# Shaping a nanobody against acetaldehyde dehydrogenase

A phenylalanine in a loop offers a broad, greasy ring at this site on acetaldehyde dehydrogenase from Burkholderiales. The binder is a 120-residue nanobody.

Target sequence: MTSTREAVVATPHALRVIGELQQRHGALMFYQSHGCCDGSTPMCFVQGEMGLNASDVLLGQIGGVPFYASEAQAEYLQATQLVIDVGQGSLGTFSLEDADGLHFKALSRLWPEPEALPEAQPPRG

Starting binder: QVKLQQSGGGLVQPGGSLRLSCAASESIFSARKWGWYRQAPGNQRELVATIKSADVRQYADSVKGRFTISRDNAKNTVYLQMNNLEPGDTAVYYCNLKVLDFGGNEYEYWGQGTQVTVSS

Predicted structure:
């Protein structure tokens, strides 16, 4: 059951920042592309302020906020879990947290081996 | 090609007000960051104000409390309301638009410039 494996998760610090942004701005969205010019930095917008292509993929939610990625980025990430954290310092991006002197950042890690952790427990066979 | 058309400048006495406008020639359906810059003769162009997602605004210290940046996304237009103008605000004002397009590419556009002159 793949719903027990979250493609994207957030650190406790990132969750706190997300909560603060939700209080100030209402409904939010995340977007990450596999672009050369702004790299793979995840960015946070007010819901609907970043246009989505039909090919963009919803990877999951963090702090109740939908996290989208370009098709190319989603394919790149298939074997990994994306972990969203917060770094200090403004990067001058479009992202909402930039005004607070912060920036979201992404770390990739391999999924745990499936046999090491039982999935949601339907009967076998 | 997006083009930015500015309007609203002119001559005003100290203490007066002006409202600058800058309209994009095409609808923008992706993330955008508007800015106003100004350049007086003999000086470098300096940032005045920016506005981006969620109407998050930033201002130069020299204009805080006197200038207000705002936008109308339906009209693809950014505004700069300038109150309590001082002779030191005399400059050519330029609007700037940065767009984060689908696929994550960034594009930048500049307006043609609008003269603002504050003198008695």
């Amino acid at each position: 059951m793949t719903s027990t494996r979250e493609a994207v998760v957030a650190t406790p610090h990132a969750l706190r920042v997300i909560g603060e942004l939700q209080q100030r701005h209402g409904a939010l969205m995340f977007y990450q592309s596999h672009g050369c010019c702004d790299g793979s930095t995840p960015m946070c917008f007010v819901q609907g302020e970043m246009g989505l292509n039909a090919s963009d993929v919803l990877l999951g939610q963090i702090g109740g906020v939908p996290f989208y990625a370009s098709e190319a980025q989603a394919e790149y990430l298939q074997a990994t879990q994306l972990v969203i954290d917060v770094g200090q310092g403004s990067l001058g991006t479009f992202s909402l947290e930039d005004a607070d002197g912060l920036h979201f950042k992404a770390l990739s890690r391999l999924w745990p081996e499936p046999e090491a952790l039982p999935e949601a427990q339907p009967p076998r066979g | 090609q997006v083009k930015l058309q500015q309007s609203g400048g002119g001559l005003v006495q100290p203490g007066g007000s002006l409202r600058l406008s800058c309209a994009a020639s095409e609808s923008i359906f992706s993330a955008r960051k508007w800015g106003w810059y100004r350049q007086a003769p003999g000086n470098q162009r300096e940032l005045v104000a920016t506005i981006k997602s969620a109407d998050v605004r930033q201002y130069a210290d020299s204009v805080k409390g006197r200038f207000t940046i705002s936008r109308d996304n339906a009209k693809n237009t950014v505004y700069l309301q300038m109150n309590n103008l001082e002779p030191g605000d005399t400059a050519v004002y330029y609007c700037n638009l940065k767009v984060l397009d689908f696929g994550g590419n960034e594009y930048e556009y500049w307006g043609q410039g609008t003269q603002v002159t504050v003198s008695s």

All structures and outcomes here are computed, with each replacement judged from a predicted interface rather than measured. Numbering runs sequentially along each chain, not by an antibody scheme. Each mutant is built on the incumbent, the best design so far, and compared with it.

## 1. F102P

In CDR3, binder F102 rests against target N53. If we swap in proline, does the binder hold on any differently?

Yes, it is predicted to hold on better, and F102P is carried forward. P102 nestles against target G51 and L52, and its backbone hydrogen-bonds to target Y31. Binder S30 also bonds to the target's G51 backbone. Proline may stiffen CDR3 in a shape that suits this loop.

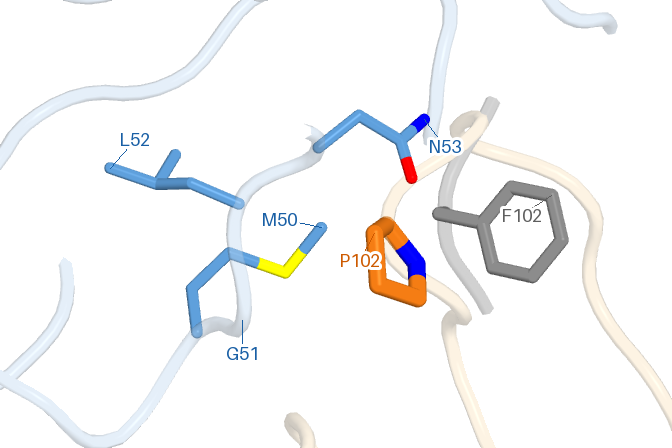
F102P beside target M50, G51, L52 and N53, with the old side chain gray, the new one orange and target residues blue. Dashes in these pictures mark polar contacts in a single prediction; the text goes by what most predictions agree on, which may be fewer bonds.

## 2. K98R

Binder K98, in CDR3, lies against target F94. Would K98R impair recognition of the target?

No, predicted recognition stays about steady, so the incumbent remains. Arginine touches the same ring, and binder S53 picks up a hydrogen bond to the target's V46 backbone. One long, positive side chain seems to serve about as well as the other here.

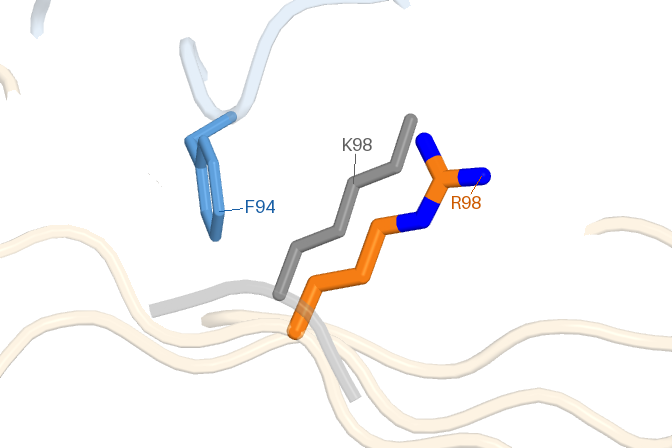
K98R beside target F94.

## 3. A31Y

In CDR1, binder A31 touches target F45 and M50 and shares a backbone hydrogen bond with target E49. Does A31Y disrupt association?

Yes, predicted association is severely disrupted, and the mutant is dropped. No reliable bound arrangement emerges. Tyrosine may be too bulky for the space alanine occupies in this incumbent.

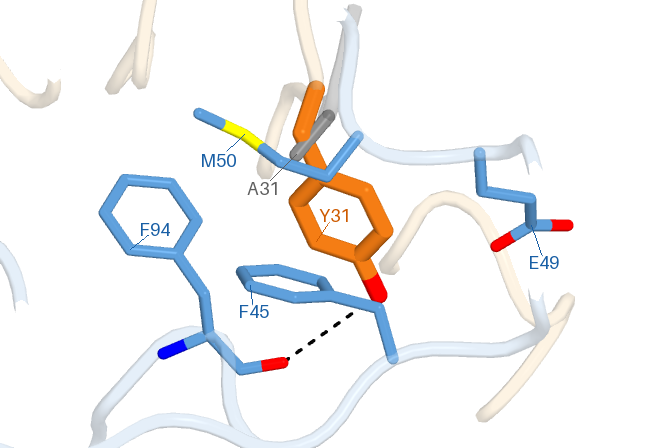
A31Y beside target F45, E49, M50 and F94.

## 4. E106K

Binder E106, in CDR3, also leans on target F94. Does swapping in lysine change the binder's hold?

Yes, the predicted hold is far weaker, and glutamate stays. The model cannot place the mutant confidently. Reversing the charge might upset the balance with binder K33 and K98, which touch the same ring, but the contacts do not establish this.

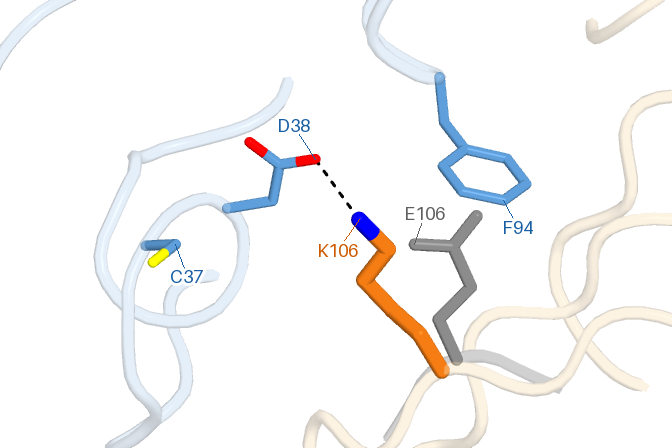
E106K with target C37, D38 and F94.

## 5. P102I

Binder P102 meets target G51 and L52 and bonds through its backbone to target Y31. P102I would impair recognition: true?

True, predicted recognition suffers, and proline is kept. Isoleucine touches target N53, as phenylalanine did, and binder S30 loses its bond to target G51. With both alternatives trailing proline, backbone shape probably matters more than hydrophobic bulk.

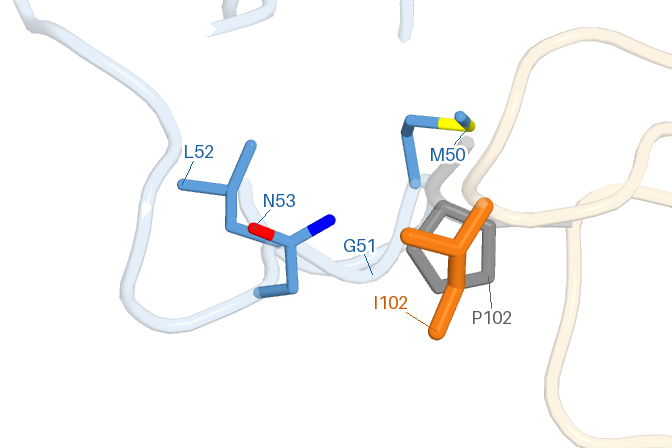
P102I beside target M50, G51, L52 and N53.

## 6. F29V

Binder F29, in CDR1, only grazes target G51. Does F29V disrupt association?

Yes, modelled association weakens, so the incumbent stands. Valine is just as peripheral, and binder S53 gains a bond to the target's V46 backbone. These contacts do not explain the loss; phenylalanine may support CDR1 from within.

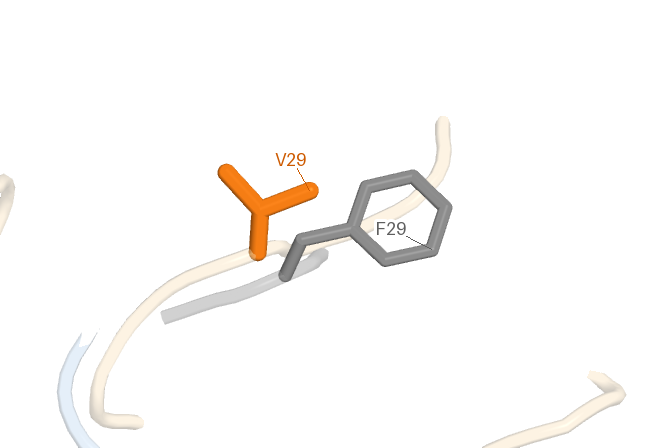
F29V, with no target residue close enough to be drawn.

## 7. A31L

Binder A31 still sits against target F45 and M50, its backbone bonded to target E49. With leucine swapped in, does the binder hold on differently?

Yes, it is predicted to lose much of its hold, and A31L is discarded. No dependable complex appears. As with tyrosine, the incumbent seems short of room for a larger side chain.

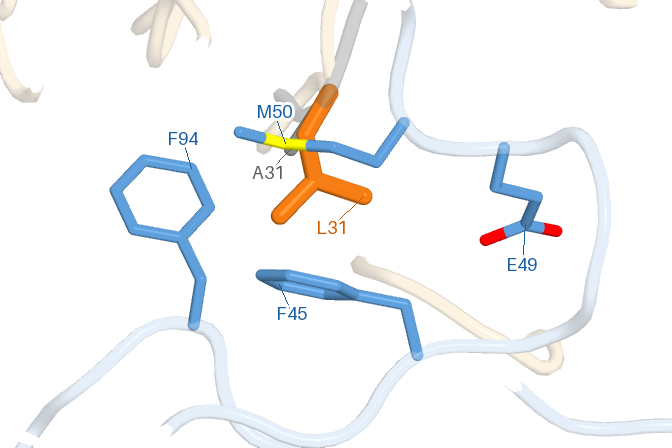
A31L beside target F45, E49, M50 and F94.

## 8. A31Y and K52L

Binder A31 contacts target F45, E49 and M50. In CDR2, binder K52 touches target F94, bonds to the T93 and S95 backbones and forms a salt bridge with D98. Would A31Y with K52L impair recognition?

No, predicted recognition improves, and both replacements are carried forward. Binder Y31 lies against target F45, E49 and F94, while binder L52 touches F94. Binder K33 takes over the links to target T93 and D98, and binder K98 bonds to the target's G92 backbone. Binder S30 and S53 lose their bonds to target G51 and E49, and binder A54 leaves target H25.

Since A31Y fails alone, K52L may permit a shift that accommodates tyrosine. K52L is never tested alone, so the gain belongs to the pair.

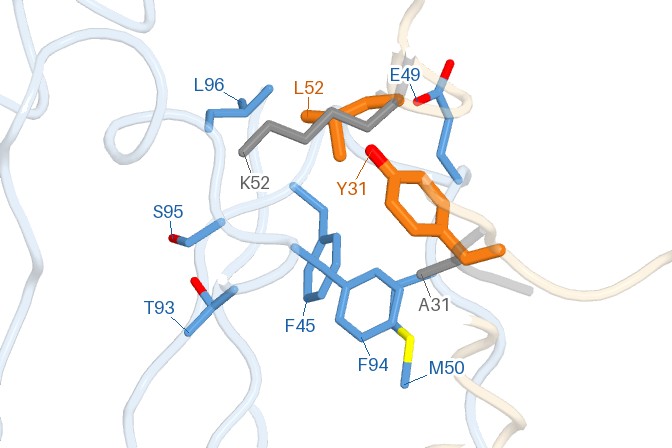
A31Y and K52L among target F45, E49, M50, T93, F94, S95 and L96.

## 9. K98R

Binder K98 now touches target F94 and bonds to the target's G92 backbone. Does K98R disrupt association in this setting?

No, predicted association is promoted, and this mutant becomes the incumbent. Arginine keeps both interactions, so the contacts alone do not explain the gain. Its flat, hydrogen-bond-donating tip may suit G92, a partner it lacks in mutant 2.

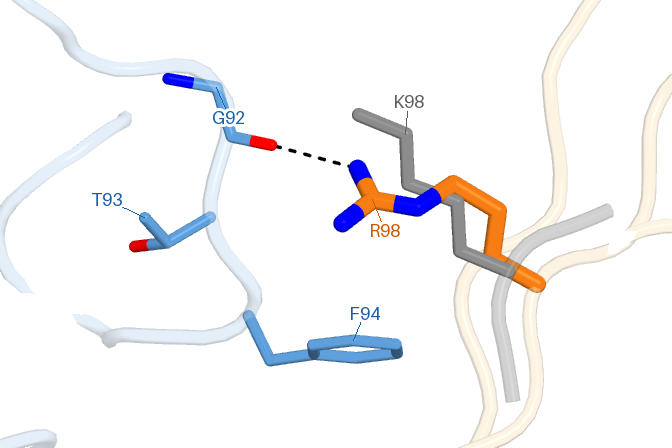
K98R beside target G92, T93 and F94.

## 10. Y31I

Binder Y31 spans target F45, E49 and F94. Does swapping in isoleucine alter the binder's hold?

Yes, the predicted hold falls sharply, and tyrosine stays. The binding arrangement becomes uncertain. A shorter, branched side chain probably cannot bridge the target's rings as tyrosine does.

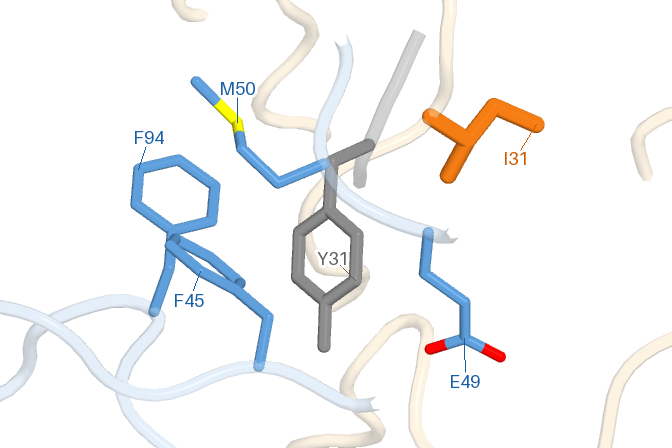
Y31I laid onto the earlier design's pose, beside target F45, E49, M50 and F94.

## 11. S53P and L100F

Binder S53, in CDR2, just brushes target E49, while binder L100, in CDR3, sits against target F45, M50 and F94. S53P with L100F would impair recognition: true?

True, predicted recognition declines, and neither is kept. P53 remains marginal, while F100 adds target Y31, G39 and M43 to leucine's partners. Binder G103 bonds to target Y31, and binder E106 to the target's D38 and G39 backbones, but binder L52 loses target F94. The added contacts may come at the expense of fit around F94, though neither replacement can be blamed individually.

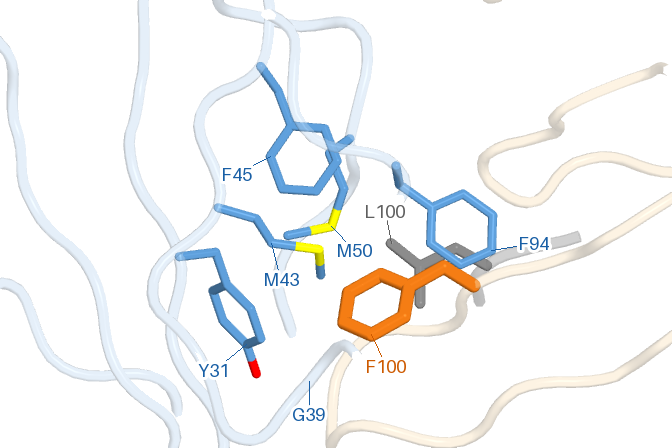
L100F among target Y31, G39, M43, F45, M50 and F94.

## 12. R98L

Binder R98 rests on target F94 and bonds to the target's G92 backbone. Does R98L disrupt association?

Yes, computed association drops steeply, so arginine remains. Leucine still touches F94 but loses the G92 bond. This position probably needs the reach, charge or hydrogen bonding that lysine and arginine offer.

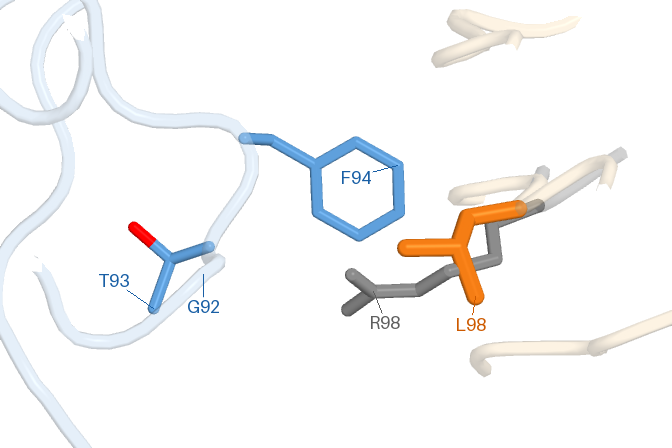
R98L beside target G92, T93 and F94.

## 13. L52I and L100E

Binder L52 touches target F94, and binder L100 meets target F45, M50 and F94. If we swap in L52I and L100E, does the hold change?

Yes, it is predicted to be far poorer, and both leucines stay. No trustworthy complex is found. Burying glutamate's charge among greasy side chains is a likely cause, although isoleucine's different branching could contribute.

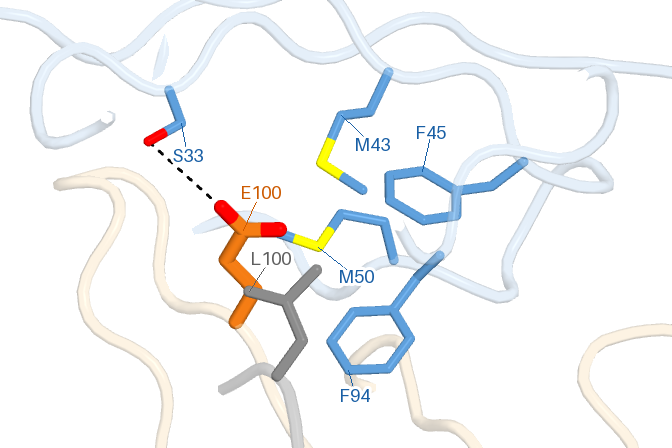
L100E with target S33, M43, F45, M50 and F94.

## 14. G103E

Binder G103, in CDR3, skims target Y31, S33 and N53. Would G103E impair recognition?

Yes, predicted recognition is greatly impaired, and glycine is retained. Glutamate only brushes target S33 and N53, and binder P102 loses contact with target G51. Glycine may allow a turn that seats the neighbouring proline.

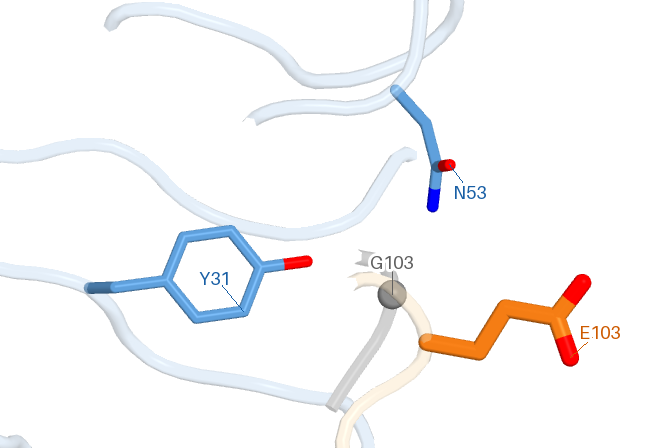
G103E near target Y31 and N53.

## 15. V56Y

Binder V56, in CDR2, makes glancing contact with target H25, L96 and A99. Does V56Y disrupt association?

Yes, predicted association is much worse, and valine stays. Tyrosine rests on target A99 and bonds to its backbone, which does not explain the loss. Its bulk may strain the fit at this helical edge.

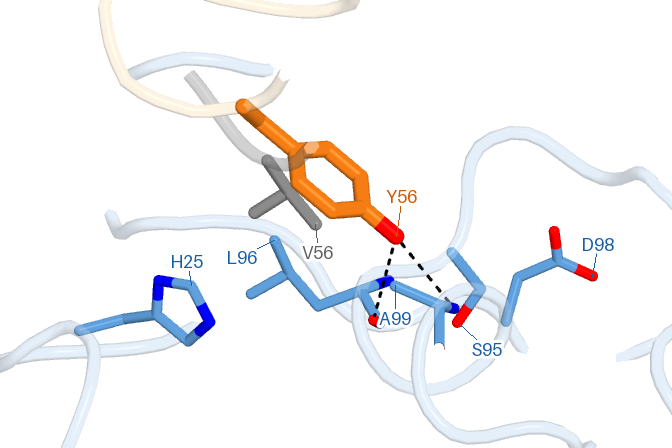
V56Y near target H25, S95, L96, D98 and A99.

## What does this target want from a binder?

The best design is mutant 9, carrying A31Y, K52L, K98R and F102P. Its interface is modelled confidently, and it is predicted to bind far better than the starting design.

Final binder: QVKLQQSGGGLVQPGGSLRLSCAASESIFSYRKWGWYRQAPGNQRELVATILSADVRQYADSVKGRFTISRDNAKNTVYLQMNNLEPGDTAVYYCNLRVLDPGGNEYEYWGQGTQVTVSS

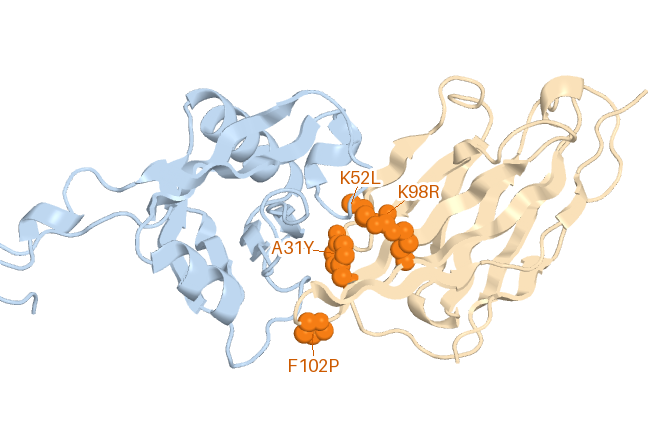
The whole final complex, with the target pale blue, the binder pale orange and side chains that differ from the start as orange spheres.

The predictions favor surrounding target F94 with binder Y31, K33, L52, R98, L100 and E106. Toward target F45 and M50, they favor hydrophobic cover: leucine at binder position 100, and tyrosine at 31 provided leucine occupies 52. The polar rim suits long, positive side chains, with binder K33 reaching target D98 and the G92 and T93 backbones, and binder R98 reaching G92. Binder P102 fits against target G51 and L52, while binder Q58, untested here, touches target A99.

In the binder, the predictions favor keeping F29, V56 and G103 despite their sparse contacts. They discourage branched aliphatic residues at 31, leucine at 98, lysine at 106 and, less certainly, a charge or extra bulk at 100. Additional contacts do not guarantee a better predicted interface, and a replacement that fails or changes little in one setting can help once its neighbours change.